# Designing a minibinder for a ricin-type lectin domain

The target is a ricin-type beta-trefoil lectin domain protein from Actinomycetes. The site considered here consists almost entirely of loops.

Target sequence: MKRKFFVTAGAVALTVGGLATTSAQPAAAADSYLLKNVATGKCMEGDTASKAIAVKMVTCNKNSAYQKWGISSGKIVLVFSGLAENCLGIPKSPSGDISRTVVTTSCTNTAYNFQMQTGVKSNYPIASTNPGCYVGHYSSGDTWPSCYVNSGSNTRWDWVSAP

Starting 76-residue minibinder: MKKIDVAKVARKNGYEVLVLPKDKEGKKYPVLVYDENNEAYSFPPHSDFEDVVEDMKKYFGIEEEDFYDGEDYIFR

Predicted starting complex, target first:
Amino acid sequence: MKRKFFVTAGAVALTVGGLATTSAQPAAAADSYLLKNVATGKCMEGDTASKAIAVKMVTCNKNSAYQKWGISSGKIVLVFSGLAENCLGIPKSPSGDISRTVVTTSCTNTAYNFQMQTGVKSNYPIASTNPGCYVGHYSSGDTWPSCYVNSGSNTRWDWVSAP
Amino acid sequence: MKKIDVAKVARKNGYEVLVLPKDKEGKKYPVLVYDENNEAYSFPPHSDFEDVVEDMKKYFGIEEEDFYDGEDYIFR
């Protein structure tokens, strides 16, 4: 290759992904996933613009920063959150009613945070321990996931790599 | 029917409120409240916003004066 002189260390870098450019991206992307519901094919979406919010179920989009989730100390974090600690969870229910809403919230209350089983990224449930339930999505037309006592295909998720 | 802006009352007391749209069954969604530490709280869906405000008053210690700023009737 000699028609252009872009073959400086850059040419080697261009053919193999080149010089510092390749180092700028790949590592962070390995820890970023869509959470795709096995039964409905929809993905979880958070929000980076505000405090914690109810999670939505939307058409999967690997290019959406708000659909990218990661793992931190076994907890499921919204990677591109504007909040330093924004974990998939269930709100507390001060009135004594059991909440079924799935939200992003503080990562400090482990009982209300969902946990990811390390190494299991296909067809696997995502559970909370207090209350014990599984995040799920039962109809593709529903905007909101919910937390269900029983596990099934609607409470199983694929972690789709989304660098 | 009161015209209390639950979100305004909550913000005066340091909370953020999100009222979700009704579910597909026509029930009102729960009111989500977030404190300064990003802890989420869910209050049950009520057919009347006055009942939601009463739950918030009980749990967060919100003063009656804050509701009166809306100059609506006092909740029953």

All structures and outcomes here are computed, not measured. The starting design, which has no reliable bound pose, is the first running best. Each step makes substitutions in the running best and is judged against it. Residues belong to the binder unless marked as the target's.

## Step 1

Would you expect E36S to destabilise the complex?

Prediction: Yes, it is likely destabilised. This loop position loses a negative charge, but neither version docks reliably, so contacts offer no explanation.

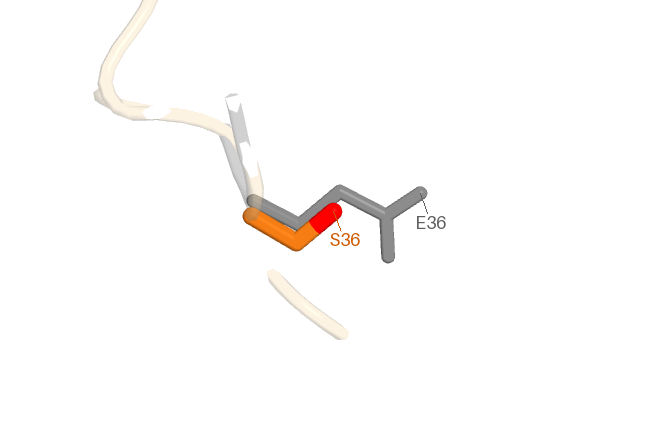
E36S, with no target residue near enough to draw; close-ups show old side chains gray, new ones orange and target residues blue. Dashes in these pictures mark polar contacts in a single prediction; the text goes by what most predictions agree on, which may be fewer bonds.

## Step 2

Say we introduce E25K/Y34F. Gain, loss, or no real change in binding?

Prediction: A computed gain, and both substitutions are carried forward. A defined pose appears, with F34 in strand 3 against target A52, I53 and V103, a nonpolar patch suited to a phenyl ring. Loop residue K25 makes no consistent contact, but neither substitution is tested alone.

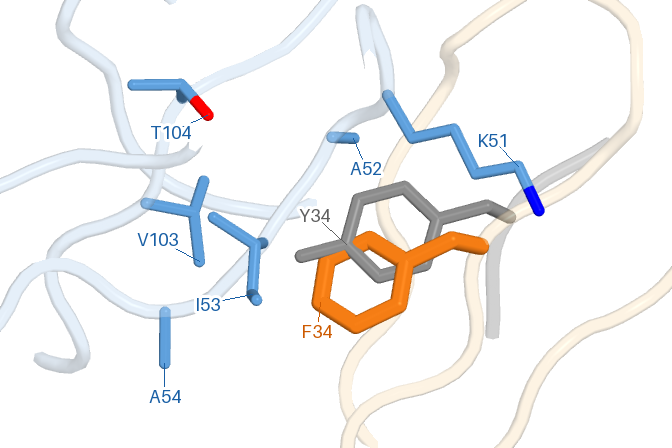
Y34F beside target A52, I53 and V103.

## Step 3

Could you tell me whether E39D loses or gains affinity?

Prediction: Neither; modelled affinity is similar, and E39 stays. In strand 4, E39 forms a salt bridge with target K92 and a hydrogen bond to target S106, whereas the shorter aspartate only grazes them. N38 also loses a hydrogen bond, and L18 replaces F34 against target I53. The salt bridge appears dispensable.

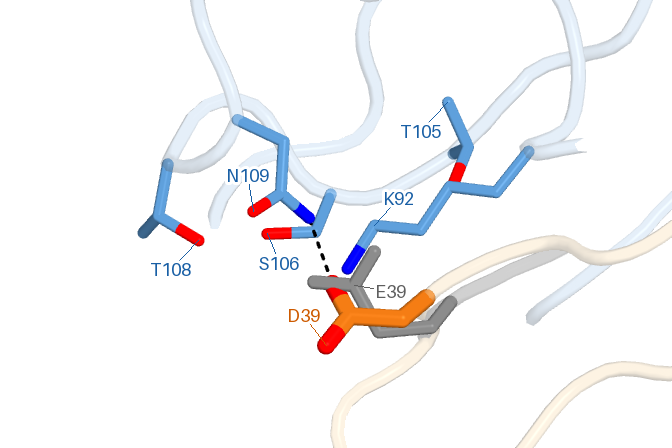
E39D near target K92 and S106.

## Step 4

Is P21V/Y29W predicted to bind more strongly?

Prediction: No, binding is expected to be far weaker. Loop residues P21 and Y29 both rest against target W144, and the variant has no dependable pose. Losing proline's rigidity or enlarging the aromatic ring may spoil that fit.

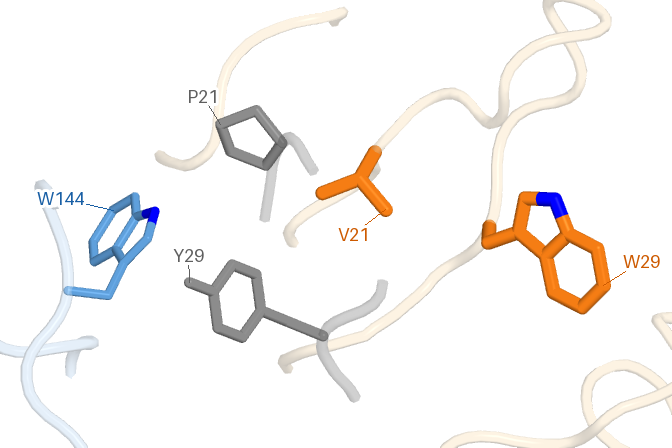
P21V/Y29W overlaid on the earlier pose, beside target W144.

## Step 5

Would you expect F34Y/A40S to destabilise the complex?

Prediction: Yes, it is likely much less stable, and docking becomes uncertain. A40 in strand 4 touches target P91, and its backbone hydrogen-bonds to target K92 and T105. Both substitutions add hydroxyls at nonpolar contacts, but their effects cannot be separated here.

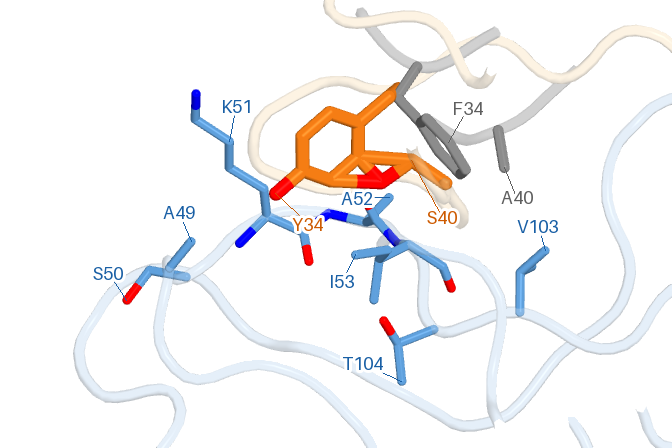
F34Y/A40S overlaid on the earlier pose, near target A52, I53 and V103.

## Step 6

Say we engineer in L20V/L32F. Gain, loss, or no real change?

Prediction: A large computed loss, with no settled pose. Loop residue L20 meets target W144, while L32 in strand 3 meets target P91. Valine may fall short, or phenylalanine may crowd the interface.

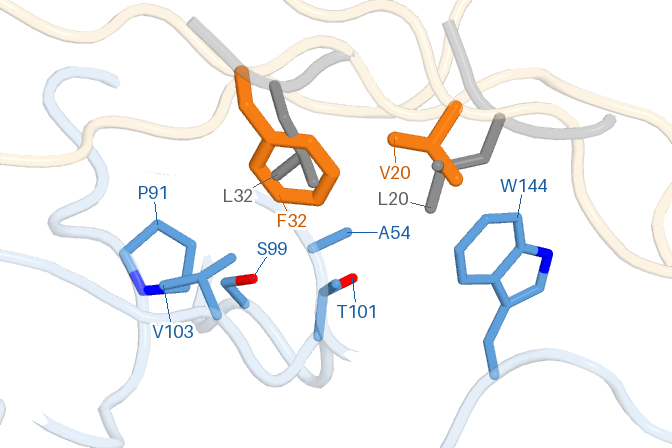
L20V/L32F near target P91, V103 and W144.

## Step 7

Does D69E lose or gain affinity relative to the running best?

Prediction: Predicted affinity is about the same, so D69 stays. Neither acidic side chain engages the target steadily from this loop. Elsewhere, S42 gains a hydrogen bond to the target K92 backbone without evident benefit.

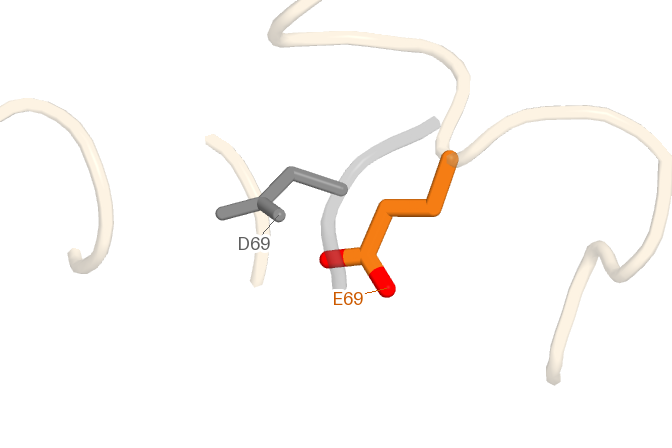
D69E, with no target residue close enough to show.

## Step 8

Is N38I/Y41E predicted to bind more strongly?

Prediction: No, modelled binding is far weaker, with no reliable placement. In strand 4, N38 hydrogen-bonds to target N86 and the backbones of target A52 and E85, which isoleucine's side chain cannot do. Y41 lies against target K92 and P94, where glutamate would remove a broad ring surface. Either loss could matter.

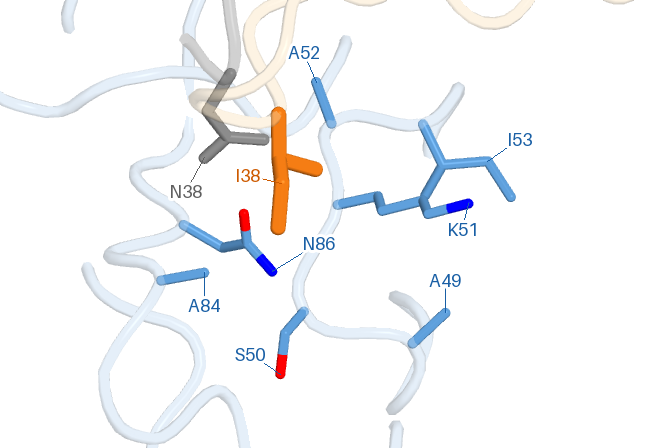
N38I overlaid on the earlier pose, near target K51, A52 and N86.

## Step 9

Would you expect N38S to destabilise the complex?

Prediction: Yes, it is likely destabilised, and the pose becomes uncertain. Serine is polar but probably too short to reproduce asparagine's hydrogen bonds. This single substitution shows that position 38 matters in its own right.

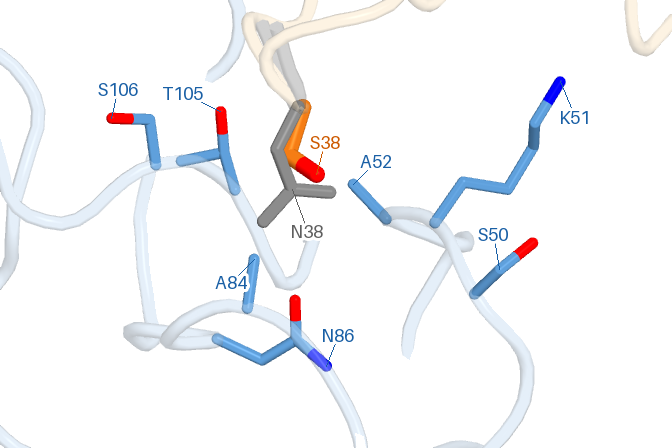
N38S near target A52, N86 and S106.

## Step 10

Say we make A40V/Y59F. Gain, loss, or no real change?

Prediction: A modelled loss, without a clear pose. Branched valine may crowd target P91 where alanine fits. Alternatively, Y59 in helix 1, which leans on target P94, may need its hydroxyl.

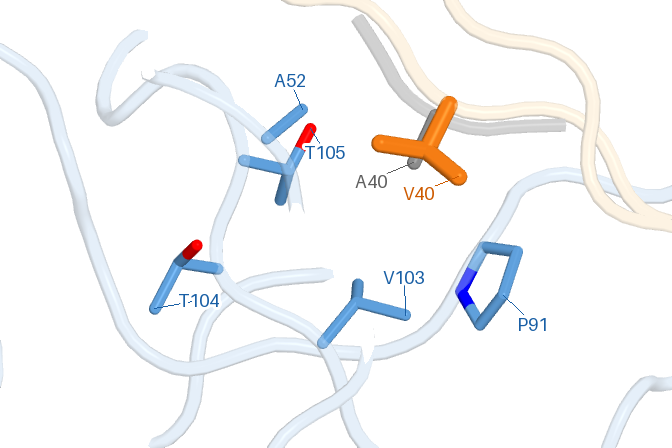
A40V near target P91, V103 and T105.

## Step 11

Could you tell me whether Y29I loses or gains affinity?

Prediction: It is predicted to lose affinity and no longer docks reliably. Tyrosine's flat ring probably suits the indole of target W144 better than a branched aliphatic chain does.

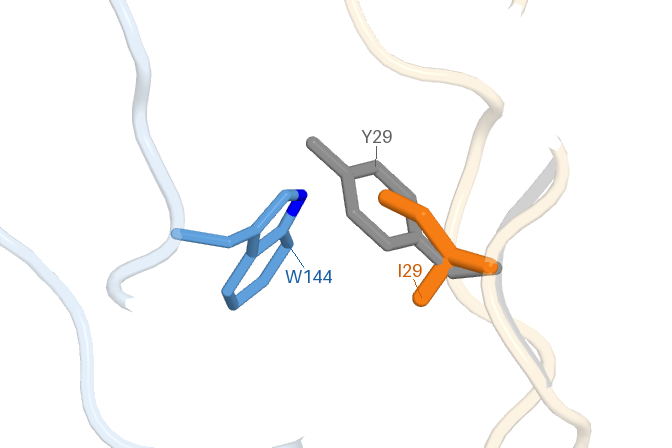
Y29I beside target W144.

## Step 12

Is L18G/Y41S predicted to bind more strongly?

Prediction: No, computed binding is weaker and the pose unresolved. L18 only brushes target A54, but glycine could loosen strand 2. Serine at 41 removes the ring that covers target K92 and P94.

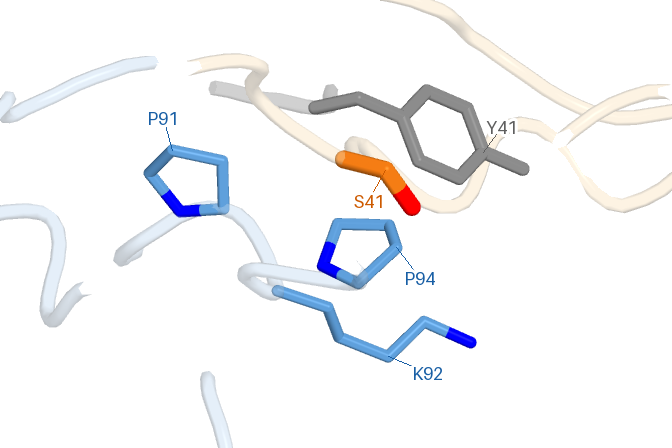
Y41S near target P91, K92 and P94.

## Step 13

Would you expect F34Y/F60Y to destabilise the complex?

Prediction: No, it is likely much more stable, and this becomes the running best. The pose shifts: Y34 contacts target K51 and hydrogen-bonds to the target A52 backbone, while K2 gains a salt bridge with target D47. L32 leaves target P91, and N38 loses its bonds to target E85 and N86. In helix 1, Y60 skims target P94, whereas F60 has no lasting contact.

F34Y also appears in step 5, with the opposite outcome, so the accompanying substitution evidently matters.

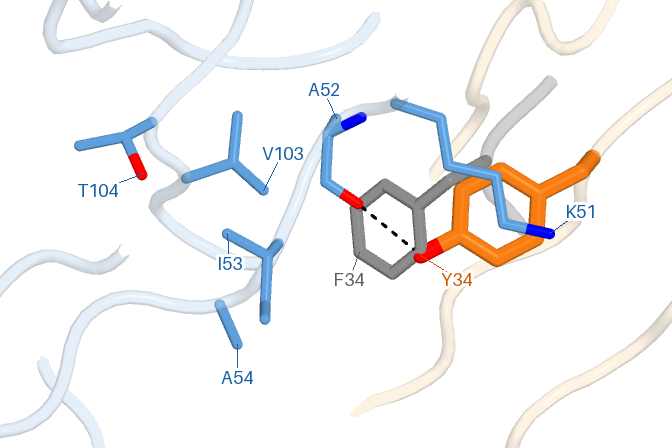
F34Y beside target K51, A52 and I53.

## Step 14

Say we introduce L20A/L32R. Gain, loss, or no real change?

Prediction: A large predicted loss, leaving no dependable pose. L32 now sits against target T101 and V103, where arginine could bury a charge. Alanine at 20 offers target W144 less surface than leucine.

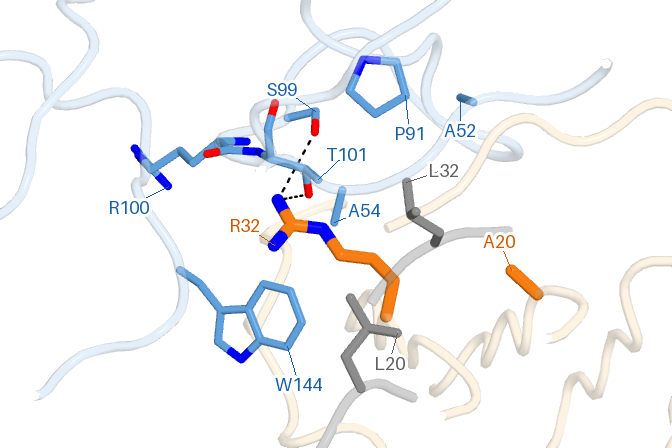
L20A/L32R near target P91, T101 and W144.

## Step 15

Does E39Y/F43V lose or gain affinity?

Prediction: Modelled affinity falls sharply, and placement becomes uncertain. E39 now hydrogen-bonds to target N109, and loop residue F43 rests on target P94. Tyrosine may be too bulky for the first contact, or valine too short for the second.

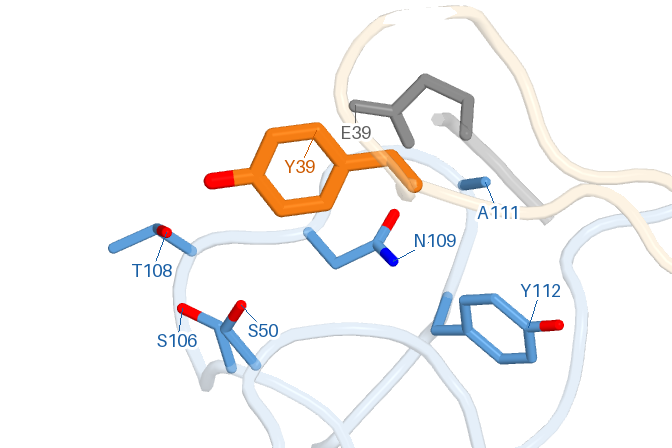
E39Y near target S106, N109 and Y112.

## Step 16

Is A40S/P44A predicted to bind more strongly?

Prediction: No, expected binding is far weaker, with no defined pose. A40 now touches target Y112 and hydrogen-bonds to it through its own backbone, while P44 meets target D97. Serine may be too polar here, or losing proline may slacken the binder's loop.

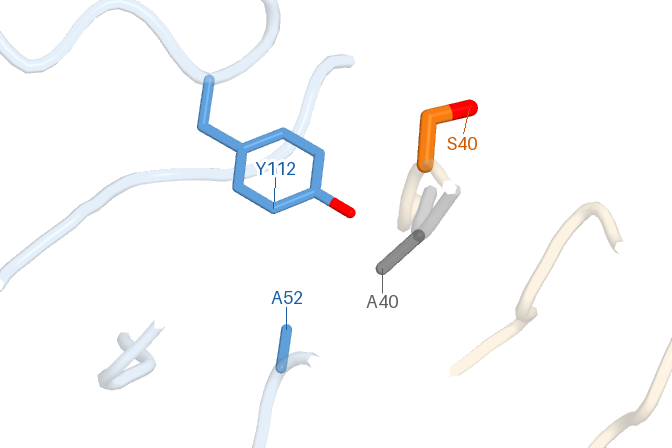
A40S overlaid on the earlier pose, near target A52 and Y112.

## Step 17

Would you expect F75Y to destabilise the complex?

Prediction: Yes, it is likely destabilised. Either ring at this loop position contacts target A49, K51 and I53. Y75 adds a hydrogen bond to the target A52 backbone, and Y73 gains one to target K51. These contacts do not explain the loss, though stripping water from the hydroxyl may be costly.

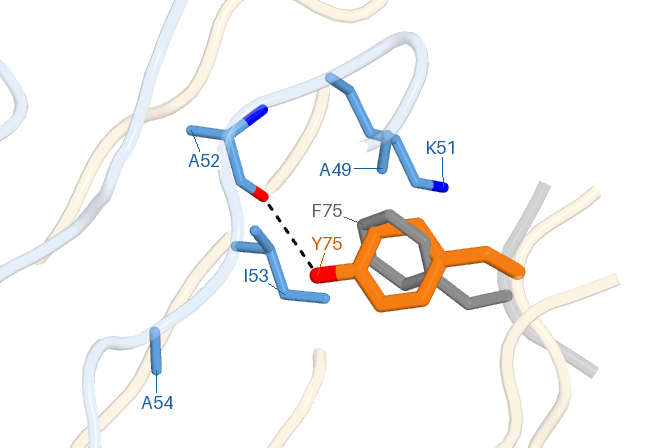
F75Y beside target A49, K51, A52 and I53.

## Step 18

Say we engineer in F43L. Gain, loss, or no real change?

Prediction: A computed gain, and L43 is kept. Both side chains lie against target P94, so the contacts alone give no reason. Leucine may simply fit the proline ring more comfortably.

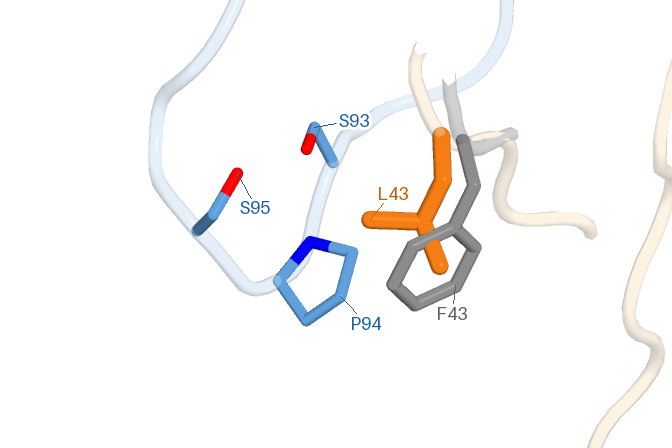
F43L beside target S93, P94 and S95.

## What this target wants

The overall best design carries E25K/F43L/F60Y, with position 34 back to tyrosine. It has a well-defined modelled interface and is predicted to bind far better than the start.

Final sequence: MKKIDVAKVARKNGYEVLVLPKDKKGKKYPVLVYDENNEAYSLPPHSDFEDVVEDMKKYYGIEEEDFYDGEDYIFR

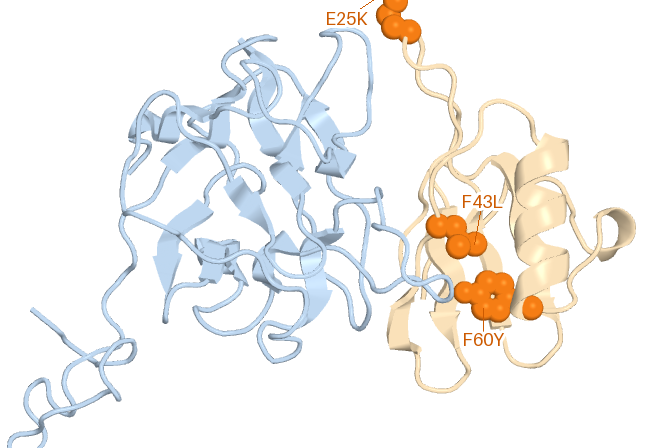
The final complex, with the target pale blue, the binder pale orange and E25K/F43L/F60Y as orange spheres.

The predictions favor nonpolar surfaces fitted to the target's rings: L20 and P21 near target W144, and L43 and Y59 against target P94. They also favor keeping Y29 and N38, each tested alone before the pose shift, and phenylalanine over tyrosine at 75. Paired substitutions suggest, less firmly, leucine at 32, a small alanine at 40, an aromatic ring at 41 and proline at 44. Tyrosine at 34 is favored together with Y60, in a pose where Y34 bonds to the target backbone and K2 pairs with target D47.

The predictions disfavor trimming the contacts around target W144, adding bulk or charge at 32, and adding bulk or polarity at 40, although most of that evidence comes from pairs. An extra hydrogen bond does not by itself improve predicted binding.